Side-chain changes in a nanobody designed against holo-[acyl-carrier-protein] synthase

The target is holo-[acyl-carrier-protein] synthase from an unclassified Pseudoclavibacter: MIAGIGLDTVNLDRFAEHLQRTPKLRERLFSPLELRGADESRGTDKLRVADGQDGDRDQETTDAGTVEQHPKHMTRALRPEQLAARFAAKEALIKALGGGVRGFRFADISVVNDAHGAPRFELTGAIASHVQSRGLHLHVSLTHDAPVAQAFVVAETLD

The starting nanobody, numbered sequentially along its chain, is: EVQLVESGGGLVQPGGSLTLSCAASGFDFEDYDMAWYRQAPGKKRELVAGIIMGILTKYMDSVKGRFTISRDNAKNSVYLQMNSLRAEDTAVYYCAAGEDGYFNFDYWGQGTLVTVSS

In silico complex, binder last:
């Protein structure tokens, strides 16, 4: 049974300007997991693609041996349009929940990809407790196509 | 010590305008979310407007289009421009500040009274 829906649209250029003007905004809006930028397959690398995590970009620096290469997770930061879509998803989630949740941080909402590349929420803190207490299951879809990013969230109960 | 000091309240006629100011000290202002709340006699304190994370502005429905929240990080101040004032806007207005939590504010000013009366 659908308990709520939320839609949000974010202007890409305006969002990028906000990130540039306010250096701490990334850390307030996004979890450390999201900011490290590991792709979906590397986010599960310990379980699936362990062979790929050390063989990508920094291990193949041409002059370096193989020791202590620059951490690849720092080179895999999400692009501004990907961040904008994730911000839209968090706003859409708040709308789908009906605006009754307070005391959470936006960094308590992580938008991550599953093994098939589909977006999903990982929640902590007050917003996780709220979702759990209502027995909600969340679905999210993201897109970006200049000049905007969009997200759509469905909250449903299965009981 | 964190301090929030409101000013700009007073008596105004219906249809008039006021600008409320809140001067903040004792914390790194740009790291904090800011909001205005109000409380009329015998009523619960309610959110009027907030700026969350520097980019999210929220307004209660009855003030949308009439009130504007803004902040000036260089002056450690937040403002509430109130236009087209109505009798029901009469209340004590409070500045609020919080670092963590969506609309979860830890620090409050003592308030400034706004009276809208003929």
């Amino acid at each position: 049974m659908i308990a709520g829906i939320g839609l949000d649209t974010v202007n890409l250029d305006r969002f990028a300007e906000h990130l540039q003007r306010t250096p701490k905004l990334r850390e307030r809006l996004f979890s450390p997991l999201e900011l490290r930028g590991a792709d979906e397959s590397r986010g599960t690398d310990k379980l699936r693609v362990a062979d790929g995590q050390d063989g990508d970009r920094d291990q193949e620096t041409t002059d370096a041996g193989t020791v202590e290469q620059h951490p690849k997770h720092m080179t895999r930061a999400l692009r501004p349009e990907q961040l904008a879509a994730r911000f839209a998803a968090k706003e859409a989630l708040i709308k789908a929940l009906g605006g009754g949740v307070r005391g959470f941080r936006f960094a308590d909402i992580s938008v991550v990809n599953d093994a098939h590349g589909a977006p999903r929420f990982e929640l902590t803190g007050a917003i996780a407790s709220h979702v759990q207490s209502r027995g909600l299951h969340l679905h999210v879809s993201l897109t970006h196509d200049a000049p905007v990013a969009q997200a759509f969230v469905v909250a449903e109960t299965l009981d | 010590e964190v301090q929030l000091v409101e000013s700009g309240g007073g008596l105004v006629q219906p249809g008039g305008s006021l600008t409320l100011s809140c001067a903040a000290s004792g914390f790194d202002f740009e790291d904090y979310d800011m909001a205005w709340y109000r409380q009329a006699p015998g009523k619960k304190r309610e959110l009027v407007a907030g700026i969350i994370m520097g980019i999210l502005t929220k307004y209660m429905d009855s003030v949308k289009g009439r009130f504007t929240i803004s902040r000036d990080n260089a002056k450690n101040s937040v403002y509430l421009q109130m236009n087209s004032l109505r009798a029901e806007d009469t209340a004590v207005y409070y500045c609020a500040a919080g670092e963590d939590g969506y609309f979860n504010f830890d620090y409050w000013g003592q308030g400034t009274l706004v009276t809208v009366s003929s």

All structures and effects on binding described here, however plausible, are predicted and not measured.

D100N, in the binder's CDR3, is expected to make little difference relative to the starting design, which serves as the baseline. Asp100 rests against target Arg105, whereas asparagine only grazes that residue and target Gly103. A neutral side chain of similar shape appears tolerable, but the change is not kept.

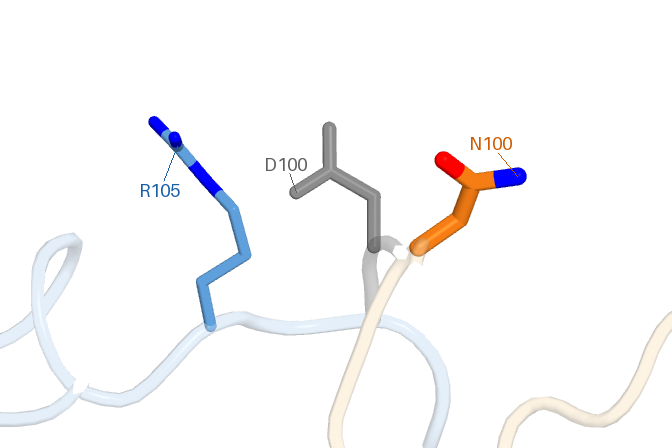
D100N beside target Arg105, with the old side chain in gray, the new in orange and the target in blue. Throughout, dashed lines are the polar contacts of just the one model drawn; the text follows the consensus of the predictions, so the two can differ.

D100S, at the same position, is expected to hurt. Where aspartate meets target Arg105, the serine variant cannot be placed reliably. Since asparagine is tolerated, reduced reach is a likelier cause than lost charge alone.

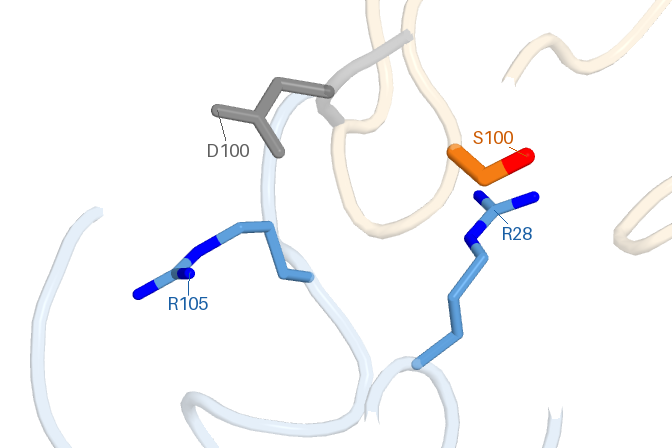
D100S laid onto the baseline pose, with target Arg28 and Arg105.

In CDR2, K58Y is expected neither to help nor to hurt. Both lysine and tyrosine merely brush target Glu91. The binder shifts, with its Ile52, Ile55 and Leu56 gaining contacts while Ile55 and Tyr102 give up others. These may cancel out, and Lys58 stays.

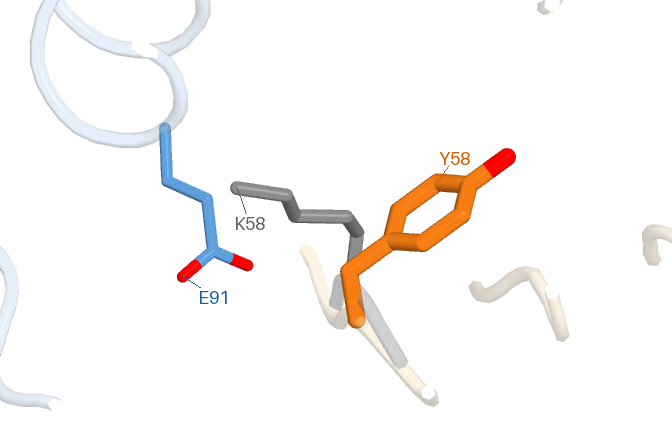
K58Y near target Glu91, with the old binder laid onto the new pose.

Y102F, in CDR3, is predicted to hurt. Tyr102 lies against target Ile94, Phe104 and Phe106, and its backbone hydrogen-bonds to the backbone of target Gly103 and Phe104. With phenylalanine, the binding geometry becomes uncertain. The hydroxyl therefore seems to matter, although these contacts do not show why.

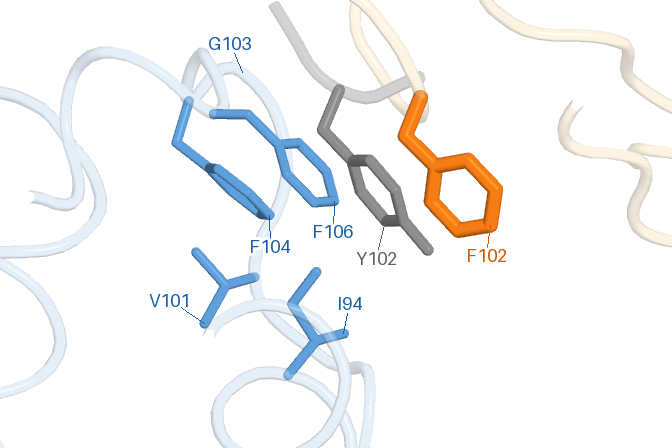
Y102F laid onto the baseline pose, with target Ile94, Gly103, Phe104 and Phe106.

Proline at this position, Y102P, is also expected to hurt, and yields no dependable pose. Proline lacks both the aromatic ring and the backbone amide hydrogen, so it probably compromises tyrosine's packing and its backbone pairing together.

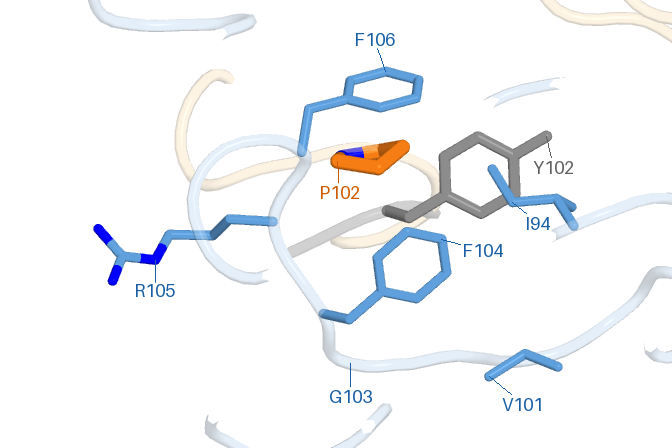
Y102P among target Ile94, Gly103, Phe104 and Phe106.

The CDR2 change M53D is expected to hurt. Met53 sits against target Leu25, Arg28, Leu29 and Phe106, while the aspartate variant has no trustworthy placement. Despite the nearby arginine, this patch is mostly hydrophobic, and burying a short, charged side chain there is likely to be costly.

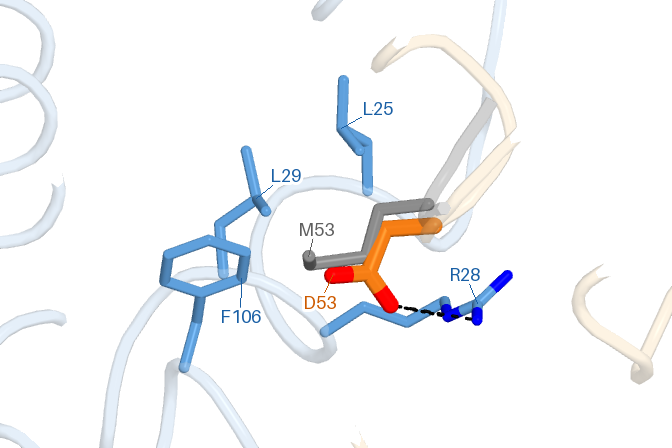
M53D with target Leu25, Arg28, Leu29 and Phe106.

I55W, in the same loop, is expected to help. Isoleucine reaches target His18 and Leu25; tryptophan keeps both and extends to Phe15 and Phe87. Its broad ring plausibly covers this helical, partly aromatic surface more fully. Binder Tyr37 also gains a hydrogen bond to target Arg102. This variant becomes the baseline.

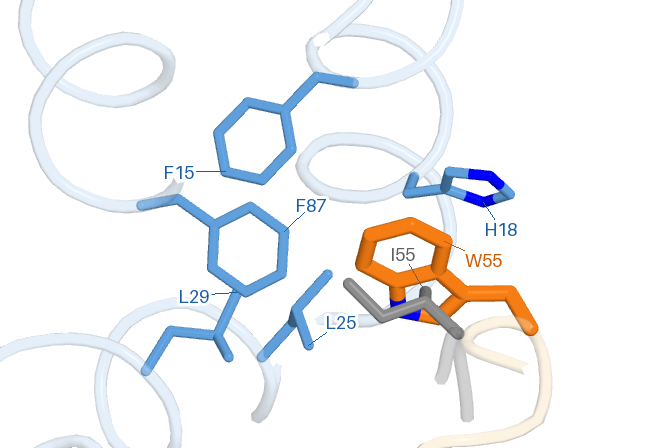
I55W with target Phe15, His18, Leu25, Leu29 and Phe87.

W55Q is expected to hurt considerably. Tryptophan's contacts with target Phe15, His18, Leu25 and Phe87 give way to an unresolved binding mode. A flexible, polar amide is presumably a poor substitute for a large ring against these side chains.

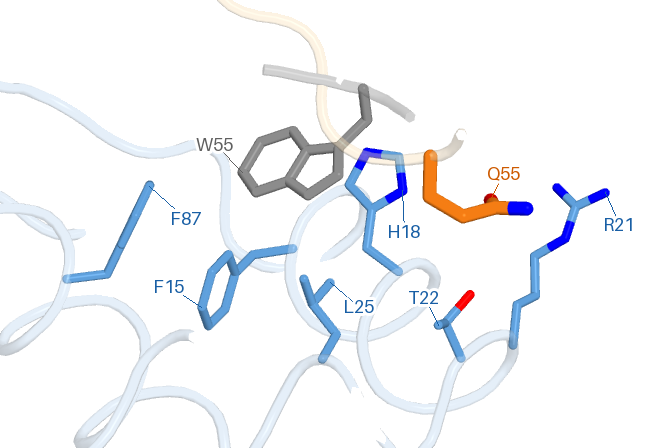
W55Q with target residues including Phe15, His18, Leu25 and Phe87.

G98V, in CDR3, is expected to help greatly. Neither glycine nor valine makes lasting contact with the target, so the effect appears indirect. Binder Trp55 gains a hydrogen bond to target His18 and contact with Leu29, while binder Tyr37 and Leu56 lose their links to target Arg102 and Phe106, respectively. Valine restricts the backbone more than glycine and may steady the loop, but the contacts do not establish this. Val98 joins Trp55 in the baseline.

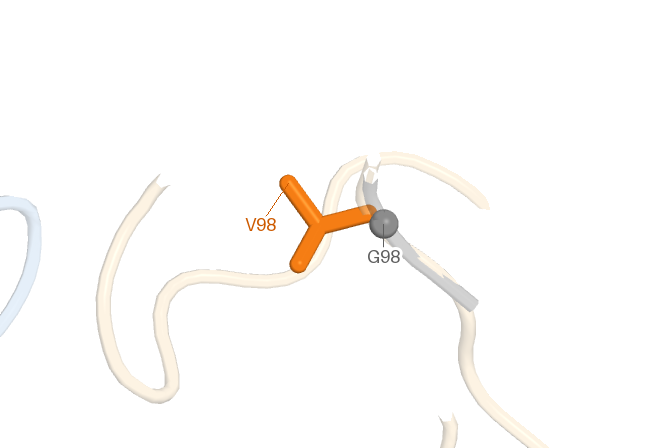
G98V, with no target residue close enough to be drawn.

F103E, further along CDR3, is predicted to hurt. Phenylalanine only skims target Arg102, and glutamate engages it more closely, though without a salt bridge. Binder Asp100 gains packing against target Arg28, but binder Met53 loses target Leu29 and Phe106. That hydrophobic loss may outweigh the benefit of bringing opposite charges together.

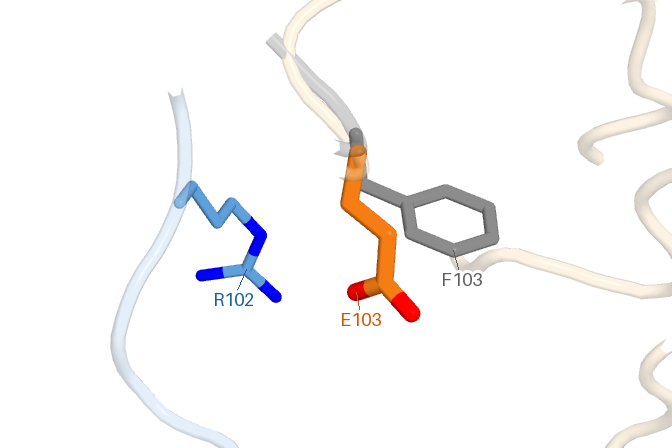
F103E beside target Arg102.

The CDR2 change L56I is expected to be roughly neutral. Either isomer lies against target Phe87. A new salt bridge between binder Asp28 and target Lys24 may offset the loss of the Trp55 hydrogen bond to target His18 and of the baseline's salt bridge from Asp100 to target Arg28. Leu56 is retained.

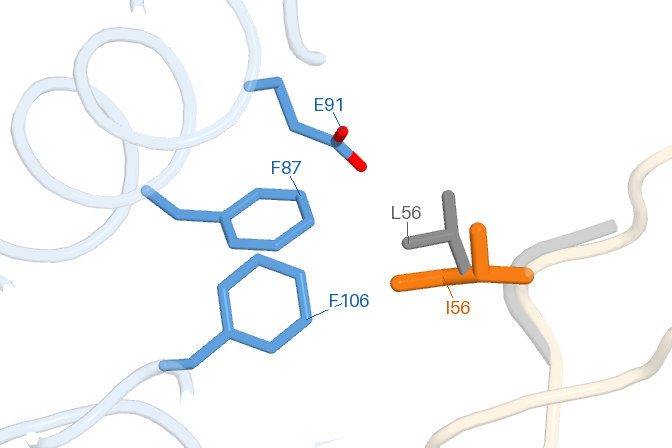
L56I with target Phe87, Glu91 and Phe106.

D100W is expected to hurt badly. In the current baseline, Asp100 pairs with target Arg28 and rests against Arg105. Tryptophan still touches Arg28 but cannot form the salt bridge, and it loses Arg105. Although binder Met53 gains target Phe87, Trp55 and Glu99 of the binder lose hydrogen bonds. A bulky ring seems ill suited to this charged site.

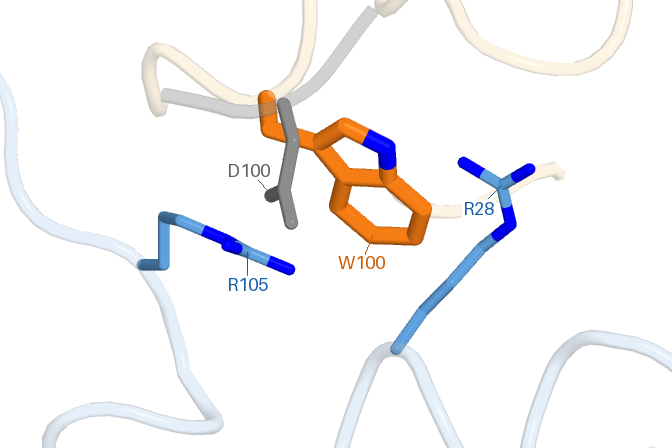
D100W with target Arg28 and Arg105.

W55N is likewise expected to hurt substantially. Trp55 now spans target Phe15, His18, Leu25, Leu29 and Phe87 and hydrogen-bonds to His18, whereas asparagine leaves the pose undetermined. Asparagine can also donate a hydrogen bond, which suggests that tryptophan's value lies chiefly in its surface area.

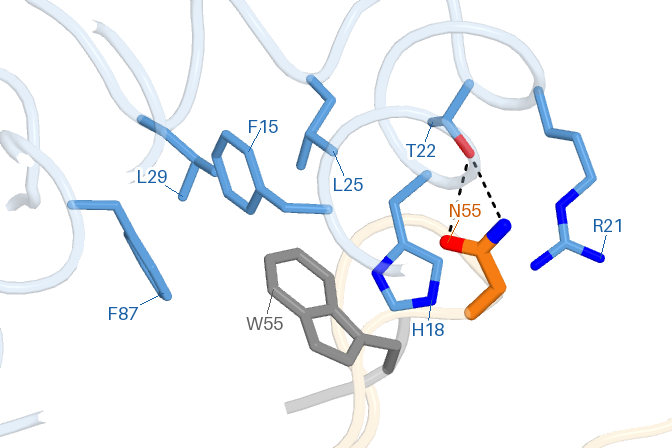
W55N with target residues including Phe15, His18, Leu25, Leu29 and Phe87.

In CDR1, D31V is expected to hurt. Valine preserves contact with target Lys24 but forfeits aspartate's salt bridge to it. Its backbone hydrogen-bonds to target Arg28, and binder Asp28 takes up the pairing with Lys24. These gains apparently fall short, perhaps because binder Met53 and Trp55 also lose contact with target Arg28 and Leu29, respectively.

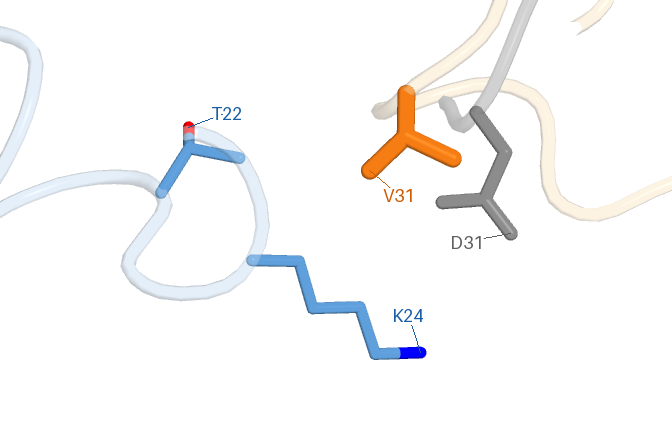
D31V near target Thr22 and Lys24.

M53L is expected to help. Leucine keeps methionine's contacts with target Leu25, Leu29 and Phe106 and exchanges Arg28 for Phe87. The branched side chain seems to fit this hydrophobic patch better, even though binder Trp55 loses target Leu29 and the backbone of binder Glu99 no longer bonds to target Arg28. Leu53 is carried into the baseline.

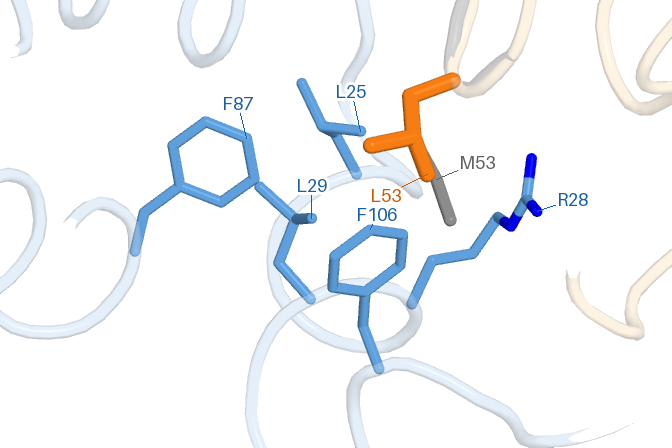
M53L with target Leu25, Arg28, Leu29, Phe87 and Phe106.

W55I, which restores the starting residue, is predicted to hurt. Isoleucine retains target His18 and Leu25 but misses Phe15 and Phe87. Binder Leu53 also loses Phe87, which binder Leu56 picks up. Tryptophan's advantage thus persists alongside Leu53 and Val98, probably through its greater reach.

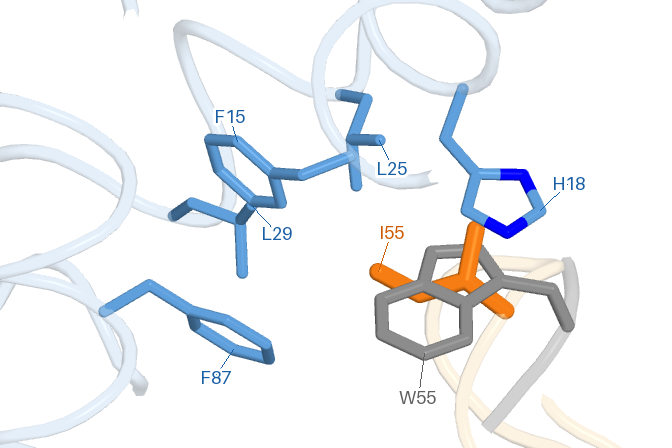
W55I with target Phe15, His18, Leu25, Leu29 and Phe87.

Lengthening a CDR1 side chain with D33E is expected to hurt. Both acids form a salt bridge with target Arg28, but with glutamate present, binder Asp100 loses its own bridge to that arginine. Binder Asp31 and Trp55 also lose packing against target Lys24 and Phe15, respectively. The extra methylene may disturb the surrounding geometry even though the charge is conserved.

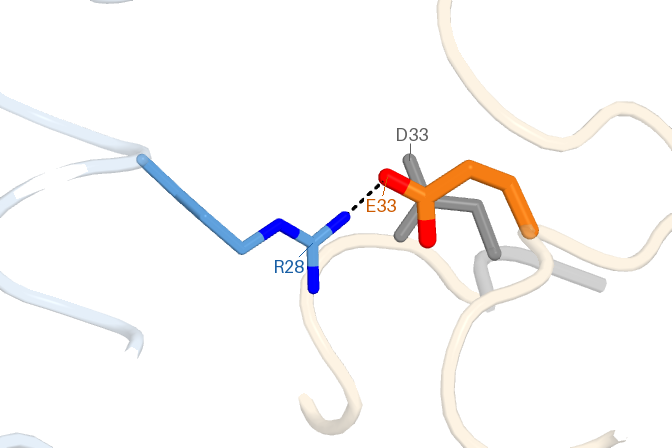
D33E beside target Arg28.

The best design overall is M53L+I55W+G98V, which has a confidently modelled interface and is predicted to bind far better than the start. Its sequence is: EVQLVESGGGLVQPGGSLTLSCAASGFDFEDYDMAWYRQAPGKKRELVAGIILGWLTKYMDSVKGRFTISRDNAKNSVYLQMNSLRAEDTAVYYCAAVEDGYFNFDYWGQGTLVTVSS

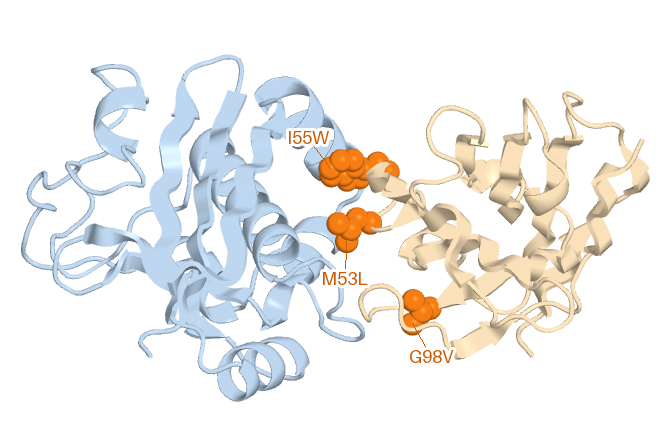
The whole final complex, with the target in pale blue, the binder in pale orange and the side chains of M53L+I55W+G98V as orange spheres.

Against this target, the predictions favor a hydrophobic CDR2, with leucine at binder position 53 against target Leu25, Leu29, Phe87 and Phe106, and tryptophan at 55 across target Phe15, His18, Leu25 and Phe87. In CDR3 they favor tyrosine at 102, hydroxyl included, with its backbone paired to the target loop at Gly103 and Phe104. They also prefer phenylalanine to glutamate at 103, and strongly prefer valine to glycine at 98, despite its lack of steady target contact.

Around these residues, the predictions favor short acidic side chains: binder Asp31 for target Lys24, and binder Asp33 and Asp100 for target Arg28. Binder Lys58 pairs with target Glu91 in the final model, although positions 58, 56 and 100 each tolerate a substitution in an earlier baseline. The changes to avoid, by these predictions, are a charge like aspartate's at 53, smaller or polar residues at 55, serine or a bulky ring at 100, loss of the acid at 31, and a longer acid at 33.